The target is a DUF2383 domain-containing protein.

Target sequence: MAPSRSSAAARTDEPSAADQGPLVFSDTLARTAAETCRQHERLSKLMALAVSTNELQAAHAMVDTIDLALAEAVKDFEKKCAKVPVAEAGDVRTTANAMWLAAREYLRRHSIAERASRLITQGDDTLGDLHFEYELEASALLGLKQATNNYQKLRPDTRS

Starting binder sequence: MSAAEEAAFLLRLLLRHIPWIRAQPEDDRRHHDPDDPDYRRRIRRSEREAAVLEEIADELFAILKELRREERERERERER

A model of the two together, with the target as the first chain:
């Protein structure tokens, strides 16, 4: 038992998390974050074109879908990458961590704004408070766009 | 979807995305100079677009309130 398990532990069935984890998860996070930004931009263009409500609903549903995928990518990166302290982080790891933090902040602001939207719109004239929460969400999304672009400059394959 | 539900959806959608439209040119990856004329022109364009959409949101809010009032009136008439 022990010699066999020692031999099995020395085989390739124990790939190092450091060998695979950071780049797979950070690249996925970057692609998902970039898609989030693109879907928001697409929805904004559709609103400017005054397309039908059905088309706007479909575009908004796509934003919702990518927000869920972003939340999954954030959780995966946190689990596999963010918990590993790095005293000598290179540029890729540093920009990945910044992107991860920006994605977390966007998702947090979105949750707050969505909650405020539900509590406020039921006959209250506090559109100003809702405007404020959406301004914070938009600022966080812009921060995510910037952090994602910085990462993609170092990992250009994630742009496609 | 009722007319009131549709107006409410459009209102929420506008309110969510107006600040995103306004924020886009400030952090364009190619523009770090606040005095760049192209950058300033894009900011002004985005501000004008956002202002138009804000007026539309205000009108939708008024329309939504009227639609909800009309629905309540029709409900009362049916109950009589």

All structures and binding outcomes here are computed predictions, and none comes from an assay.

## Candidate 1

The binder receives phenylalanine in place of Leu13, a first-helix residue lying against target Leu43, Met47, Leu56 and His60. Predicted binding is weaker, and the starting design remains the incumbent. The ring keeps these partners except His60, and may be too bulky for this largely nonpolar patch.

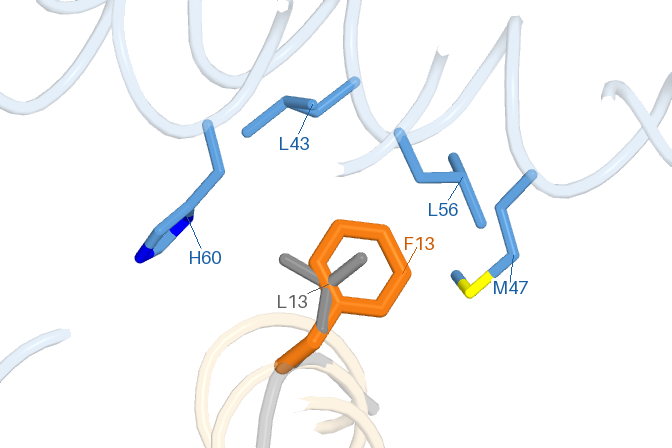
Phenylalanine (orange) in place of binder Leu13 (gray), with target Leu43, Met47, Leu56 and His60 (blue). Throughout, dashed lines are the polar contacts of just the one model drawn; a bond that most other predictions lack is treated as absent in the text.

## Candidate 2

Alanine goes in place of binder Pro19, which contacts target Tyr134, Glu135 and Ala138. Predicted affinity is much higher, and this candidate becomes the incumbent. Ala19 retains Tyr134 and Glu135, while binder Arg16 shifts a salt bridge from target Asp67 to Glu114. Proline cannot donate a backbone hydrogen bond, so alanine probably permits a more regular helix.

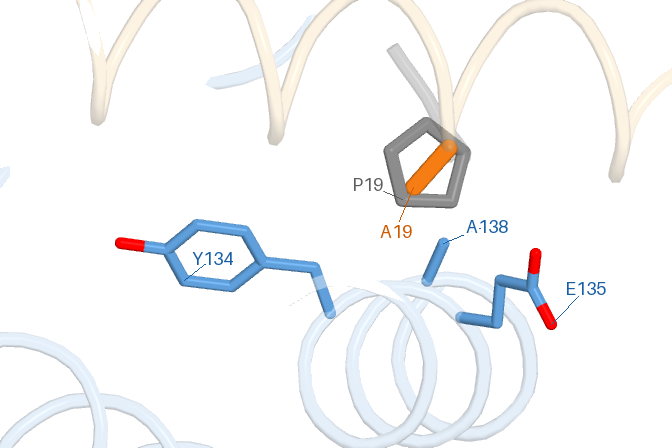
Alanine in place of binder Pro19, with target Tyr134, Glu135 and Ala138.

## Candidate 3

The binder takes glutamine in place of Arg16, leucine in place of Trp20 and histidine in place of Phe61. On the target, the arginine pairs with Glu114 and Glu137 and touches Tyr134, the tryptophan covers Glu41, Leu141 and Leu142, and the phenylalanine meets Leu127. Predicted binding is about the same, so the incumbent stays. Gln16 lacks the salt bridges, Leu20 reaches only target Ala138, and His61 keeps Leu127. The effects may offset one another.

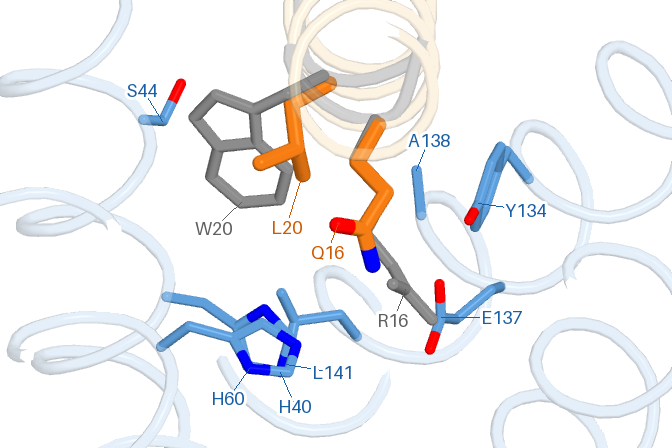
Leucine and glutamine in place of binder Trp20 and Arg16, with target Tyr134, Glu137, Ala138 and Leu141.

## Candidate 4

Proline returns in place of binder Ala19, beside target Tyr134 and Glu135, with isoleucine in place of Gln24 and arginine in place of Ala57, which graze target Leu142 and Leu127 respectively. The combination is computed to be unfavorable and is dropped. Pro19 keeps alanine's partners, Ile24 has no stable contact, and Arg57 hydrogen-bonds to target His131. Renewed helix strain is a plausible cause.

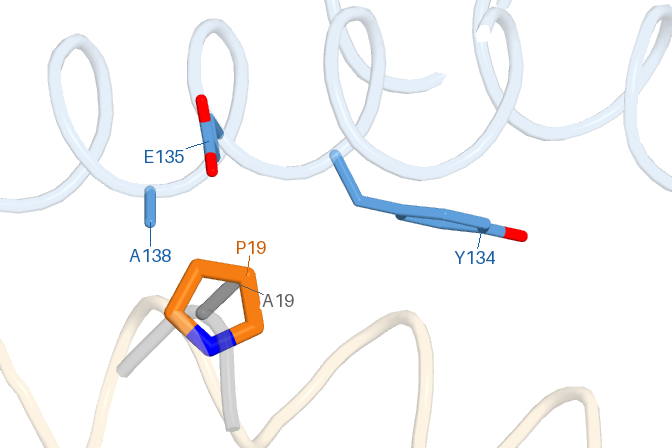
Proline in place of binder Ala19, with target Tyr134, Glu135 and Ala138.

## Candidate 5

This candidate has valine in place of binder Leu15, glutamine in place of both Arg16 and Arg40, and isoleucine in place of Pro25. Leu15 rests on target Leu127, Leu130, His131 and Tyr134, and Arg16 engages target Glu114, Tyr134 and Glu137. The other two lack lasting contacts. Predicted binding is stronger, and all four mutations are carried forward.

Val15 gives up only Leu127, and Gln16 stays on Tyr134 while hydrogen-bonding to Glu137. Binder Arg12 now pairs with target Glu114. Smaller side chains may seat the helix better around Tyr134, though no single mutation can be credited.

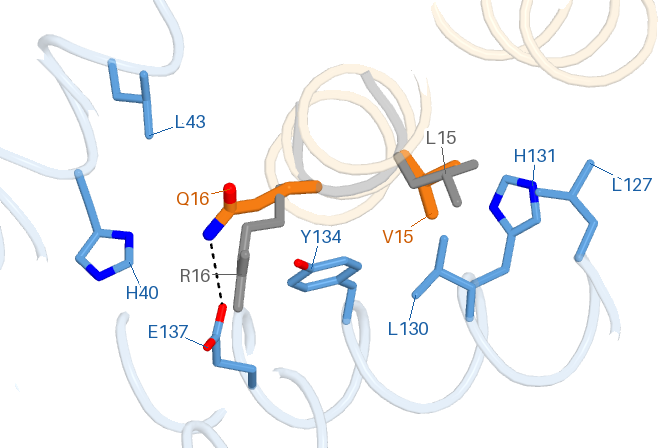
Valine and glutamine in place of binder Leu15 and Arg16, with target Leu130, His131, Tyr134 and Glu137.

## Candidate 6

The binder mutations are methionine in place of Leu10, isoleucine in place of Leu11, glutamine in place of Arg22 and tyrosine in place of Arg68. Leu10 skims target Met47, Thr53 and Leu56, Leu11 contacts target Leu127, Arg22 grazes target Glu135, and Arg68 hydrogen-bonds to the target backbone at Ile120 and Thr121. The candidate is inferior by the score and is discarded.

Met10 settles on Leu56, Gln22 bonds to target His131, and Tyr68 lies along target Thr121 to Gly123. Looser packing by Ile11 or the lost bond to Ile120 may outweigh these additions.

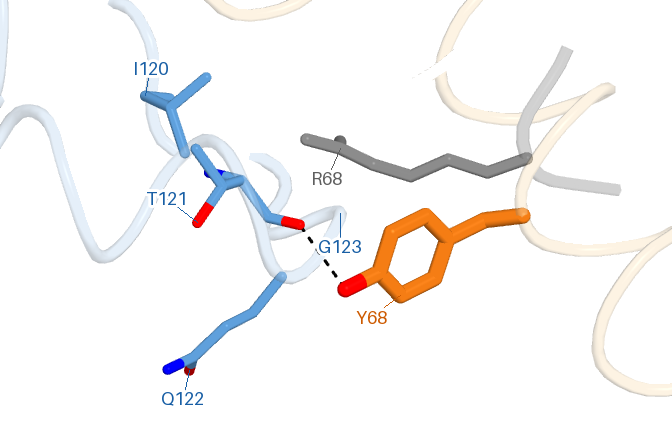
Tyrosine in place of binder Arg68, with target Ile120, Thr121, Gln122 and Gly123.

## Candidate 7

Leucine stands in place of binder Asp27, which hydrogen-bonds to target Gln146. Predicted affinity hardly moves, and the incumbent holds. Leucine loses the bond and only brushes target Leu142, suggesting that this polar contact contributes little.

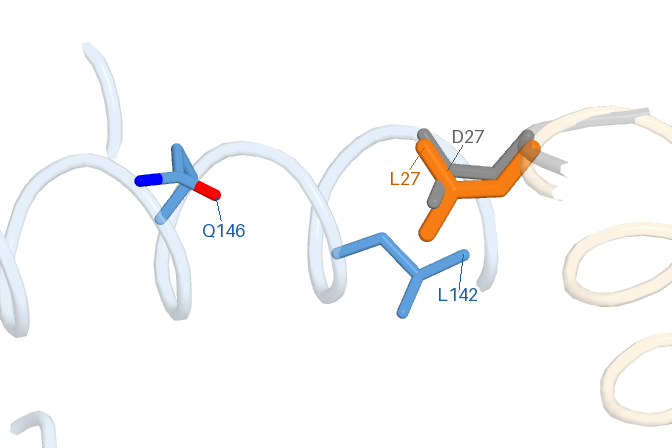
Leucine in place of binder Asp27, with target Leu142 and Gln146.

## Candidate 8

The binder's second helix takes glutamate in place of Asp58, which scarcely reaches target Leu127. The mutation is computed to be neutral and is not kept. The longer acid remains just as peripheral.

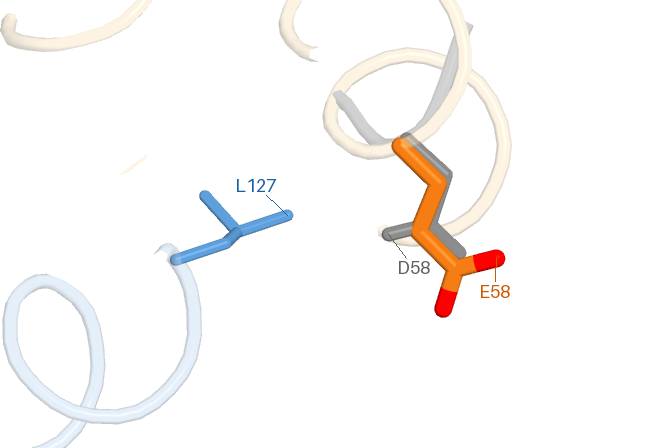
Glutamate in place of binder Asp58, with target Leu127.

## Candidate 9

The binder carries tyrosine in place of Arg12, alanine in place of Val15, and leucine in place of both Ala19 and Phe61. On the target, the arginine bonds to His60, Glu114, Ser117 and Tyr134, and the valine contacts Leu130, His131 and Tyr134. The alanine meets Tyr134 and Glu135, and the phenylalanine Ile120 and Leu127.

Predicted binding is far weaker, and the set is rejected. The binder cannot be placed reliably, so its new contacts are unknown. Crowding at positions 12 and 19, with lost packing at 15, is one possibility.

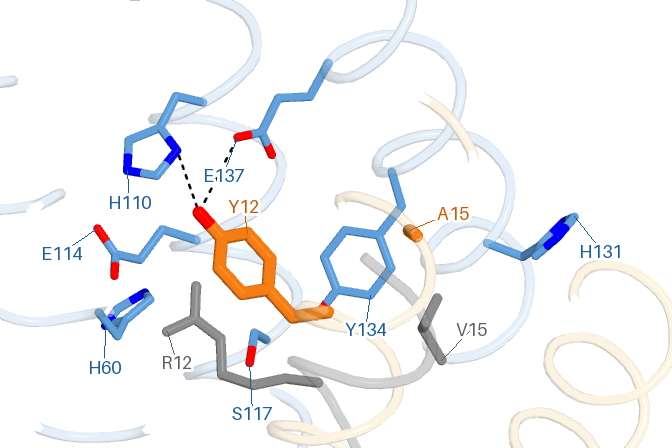
Tyrosine and alanine in place of binder Arg12 and Val15, with target His60, Glu114, Ser117 and Tyr134.

## Candidate 10

Here the binder has tyrosine in place of Leu14, leucine in place of His17, and isoleucine in place of both Glu54 and Ala57. Leu14 and His17 touch target Met47, His17 also hydrogen-bonds to target Ser44, and the last two graze target His131 and Leu127 respectively. The candidate is level by the score and is not adopted. Tyr14 and Leu17 keep Met47, Leu17 rests on Ser44, and Ile57 meets Leu127 and His131. Added packing may compensate for the lost hydrogen bonds.

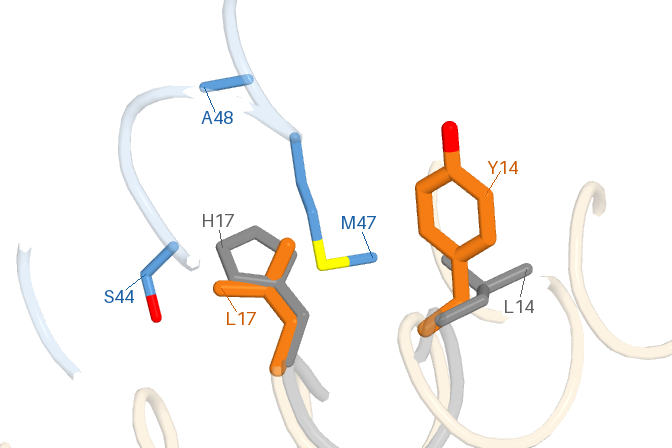
Leucine and tyrosine in place of binder His17 and Leu14, with target Ser44, Met47 and Ala48.

## Candidate 11

Glutamate goes in place of binder Gln16, which lies on target Tyr134 and hydrogen-bonds to Glu137. Predicted affinity is similar, so glutamine stays. Glu16 keeps Tyr134 and bonds to target His40, perhaps balancing repulsion from the nearby Glu137.

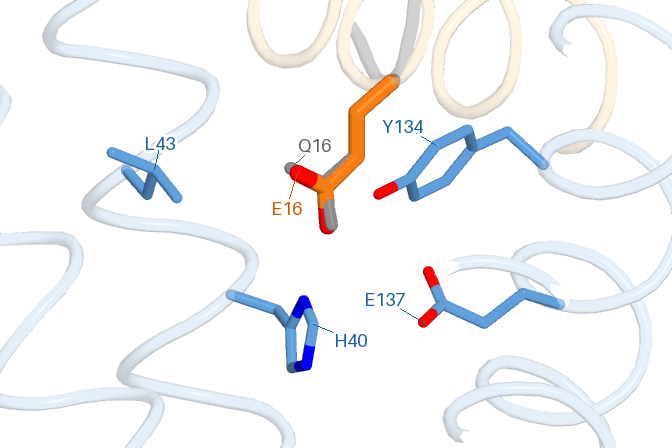
Glutamate in place of binder Gln16, with target His40, Tyr134 and Glu137.

## Candidate 12

The mutation is tyrosine in place of binder His17, the partner of target Ser44 and Met47. Predicted binding is essentially unchanged, leaving the incumbent as it is. Tyrosine lies across both and reaches target Ala48, apparently an even trade of hydrogen bonding for packing.

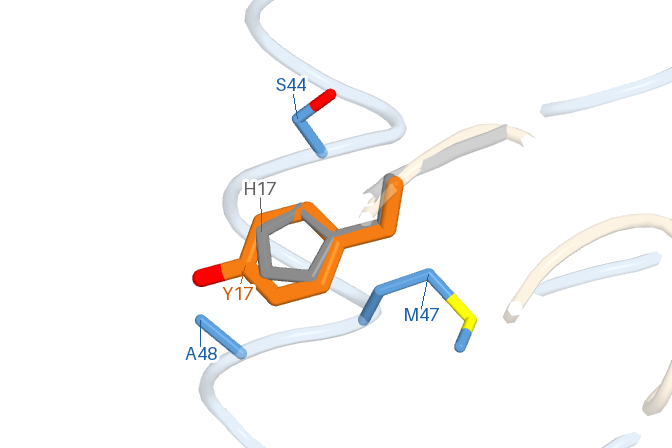
Tyrosine in place of binder His17, with target Ser44, Met47 and Ala48.

## Candidate 13

Tryptophan is tried in place of binder His17, again facing target Ser44 and Met47. The computed effect is negligible, and histidine remains. Tryptophan covers the same residues as tyrosine, while binder Leu14 loses Met47. The site seems to accept bulk without rewarding it.

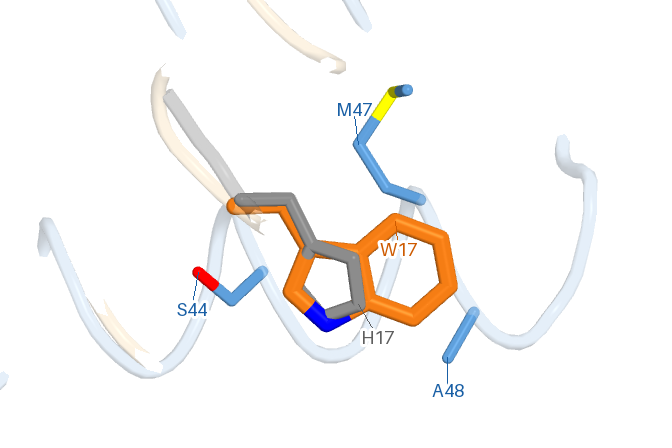
Tryptophan in place of binder His17, with target Ser44, Met47 and Ala48.

## Candidate 14

Asparagine stands in place of binder Asp58, at the fringe of target Leu127. With predicted affinity about equal, the incumbent is retained. Contact stays marginal, so the charge here probably matters little.

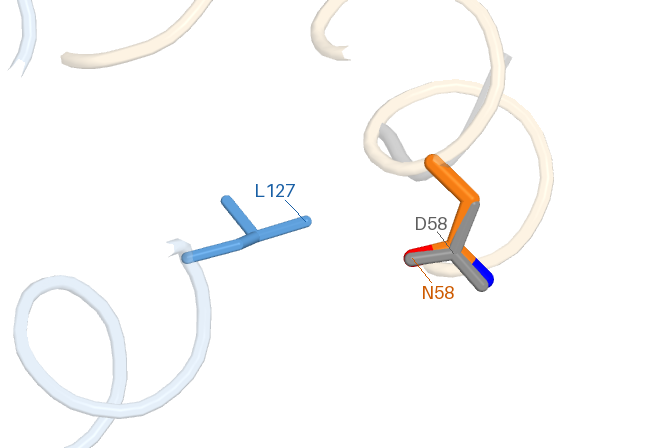
Asparagine in place of binder Asp58, with target Leu127.

## Candidate 15

The binder receives methionine in place of Leu10, phenylalanine in place of Leu14 and tyrosine in place of His17. Leu10 skims target Met47, Thr53 and Leu56, the other two contact Met47, and His17 bonds to target Ser44. Predicted binding is comparable, and none is kept. Met10 meets Leu56, both rings touch Met47, and Tyr17 spans target Ser44 and Ala48. Extra nonpolar surface here appears to add little.

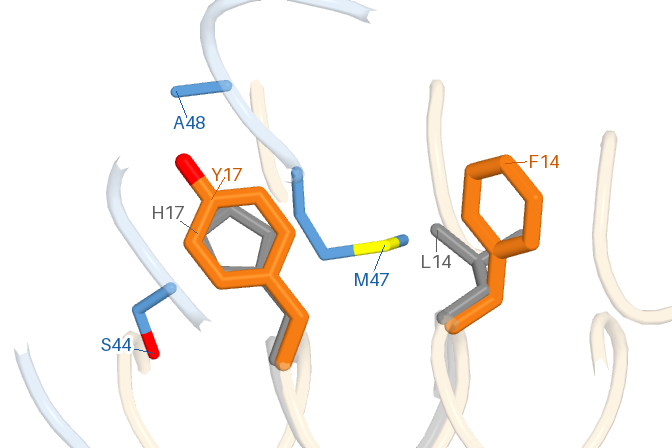
Tyrosine and phenylalanine in place of binder His17 and Leu14, with target Ser44, Met47 and Ala48.

## Candidate 16

This binder has isoleucine in place of Leu13, valine in place of Gln16 and tyrosine in place of Ala23. On the target, the leucine contacts Leu43 and Leu56, the glutamine Tyr134 and Glu137, and the alanine Ala138. Predicted affinity is lower, so the incumbent stands.

Ile13 exchanges Leu56 for target Met47 and His60, Val16 loses the Glu137 bond, and Tyr23 moves to target Ser139 and Leu142. Binder Trp20 also leaves Ala138. Tyrosine's bulk or the added beta-branched residues may disturb the helix's fit.

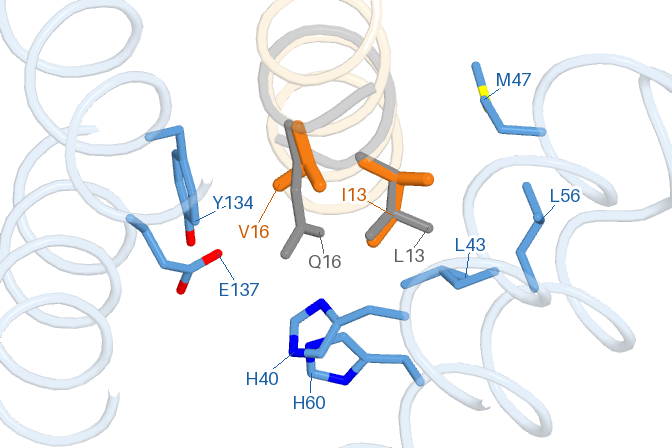
Isoleucine and valine in place of binder Leu13 and Gln16, with target Leu43, Leu56, Tyr134 and Glu137.

## Candidate 17

The binder takes isoleucine in place of Arg12, threonine in place of Leu14 and glutamine in place of Arg68. Arg12 bonds to target His60, Glu114, Ser117 and Tyr134, Leu14 touches target Met47, and Arg68 bonds to the target backbone at Ile120 and Thr121. The set is computed to be favorable and forms the new incumbent.

Ile12 lies against Ser117 and Tyr134, Thr14 only brushes Met47, and Gln68 preserves the backbone bonds. Binder Leu11 gains target Leu130, and binder Lys65 bonds to the backbone of target Gly123. Isoleucine may avoid the cost of partly burying a charge, but its effect is not isolated.

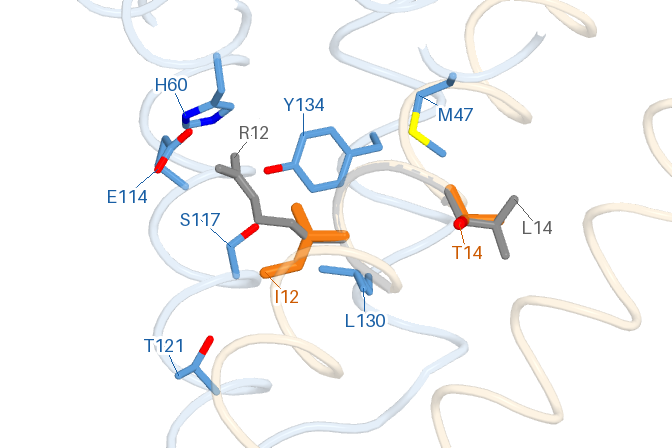
Isoleucine and threonine in place of binder Arg12 and Leu14, with target Met47, Glu114, Ser117 and Tyr134.

## Candidate 18

Histidine goes in place of binder Phe61, which rests on target Ile120 and Leu127. The two designs are about equal by the score, and phenylalanine stays. Histidine keeps both partners, suggesting that a more polar ring can serve here.

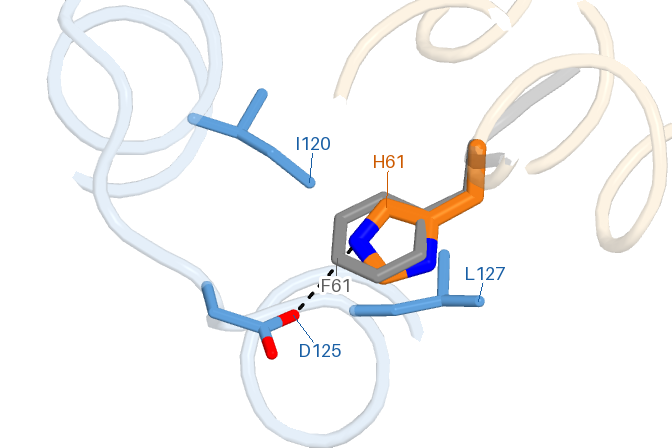
Histidine in place of binder Phe61, with target Ile120, Asp125 and Leu127.

## Candidate 19

The binder mutations are serine in place of Phe9, valine in place of Gln16 and leucine in place of Phe61. Phe9 spans target Thr53, Leu56, Gln57 and His60, Gln16 touches target Tyr134, and Phe61 meets target Ile120 and Leu127. Predicted binding is weaker, and the candidate is set aside. Val16 and Leu61 keep their partners, whereas Ser9 merely grazes Gln57. Lost aromatic packing is a likely contributor, although the other mutations may share the cost.

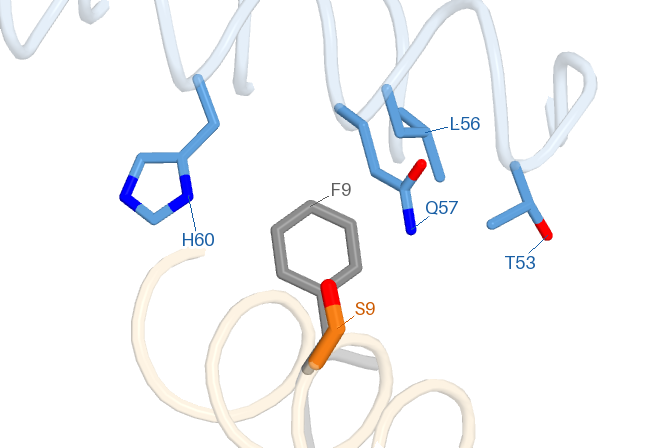
Serine in place of binder Phe9, with target Thr53, Leu56, Gln57 and His60.

## Final design

Candidate 17 is the best overall, with predicted binding far stronger than that of the starting design. It carries Ile12, Thr14, Val15, Gln16, Ala19, Ile25, Gln40 and Gln68, and its interface is modelled with confidence.

Final binder sequence: MSAAEEAAFLLILTVQHIAWIRAQIEDDRRHHDPDDPDYQRRIRRSEREAAVLEEIADELFAILKELQREERERERERER

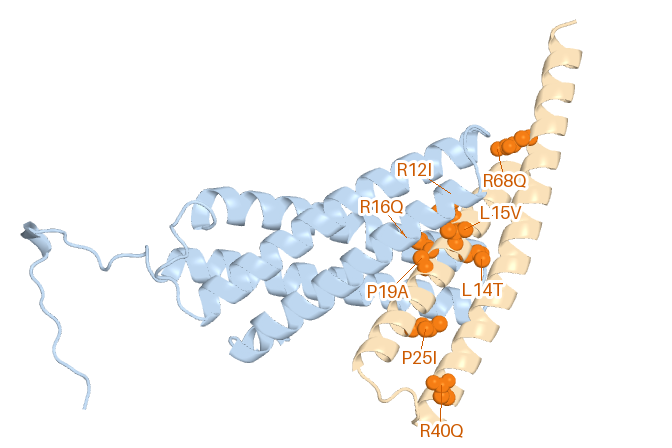
The final complex, with the target pale blue, the binder pale orange and side chains that differ from the start as orange spheres.

## What the predictions favor

The predictions favor a first helix with a largely nonpolar face. Binder Phe9 and Leu13 cover the patch around target Leu56, and binder Trp20 reaches target Leu141 and Leu142. Around target Tyr134, the preferred binder residues are uncharged and modest in size: Ile12, Val15, Gln16 and Ala19. Only alanine's benefit is shown in isolation.

On the second helix, a ring at binder position 61 suits target Ile120 and Leu127, and a hydrogen-bond donor at 68 meets the nearby backbone. Binder positions 14, 17, 27 and 58 tolerate the alternatives tried.

The predictions most clearly disfavor proline at binder position 19 and phenylalanine at 13. A small polar residue at 9, valine at 16, and bulky residues at 12, 19 or 23 in the form of tyrosine, leucine and tyrosine respectively also warrant caution, though each appears only alongside other mutations.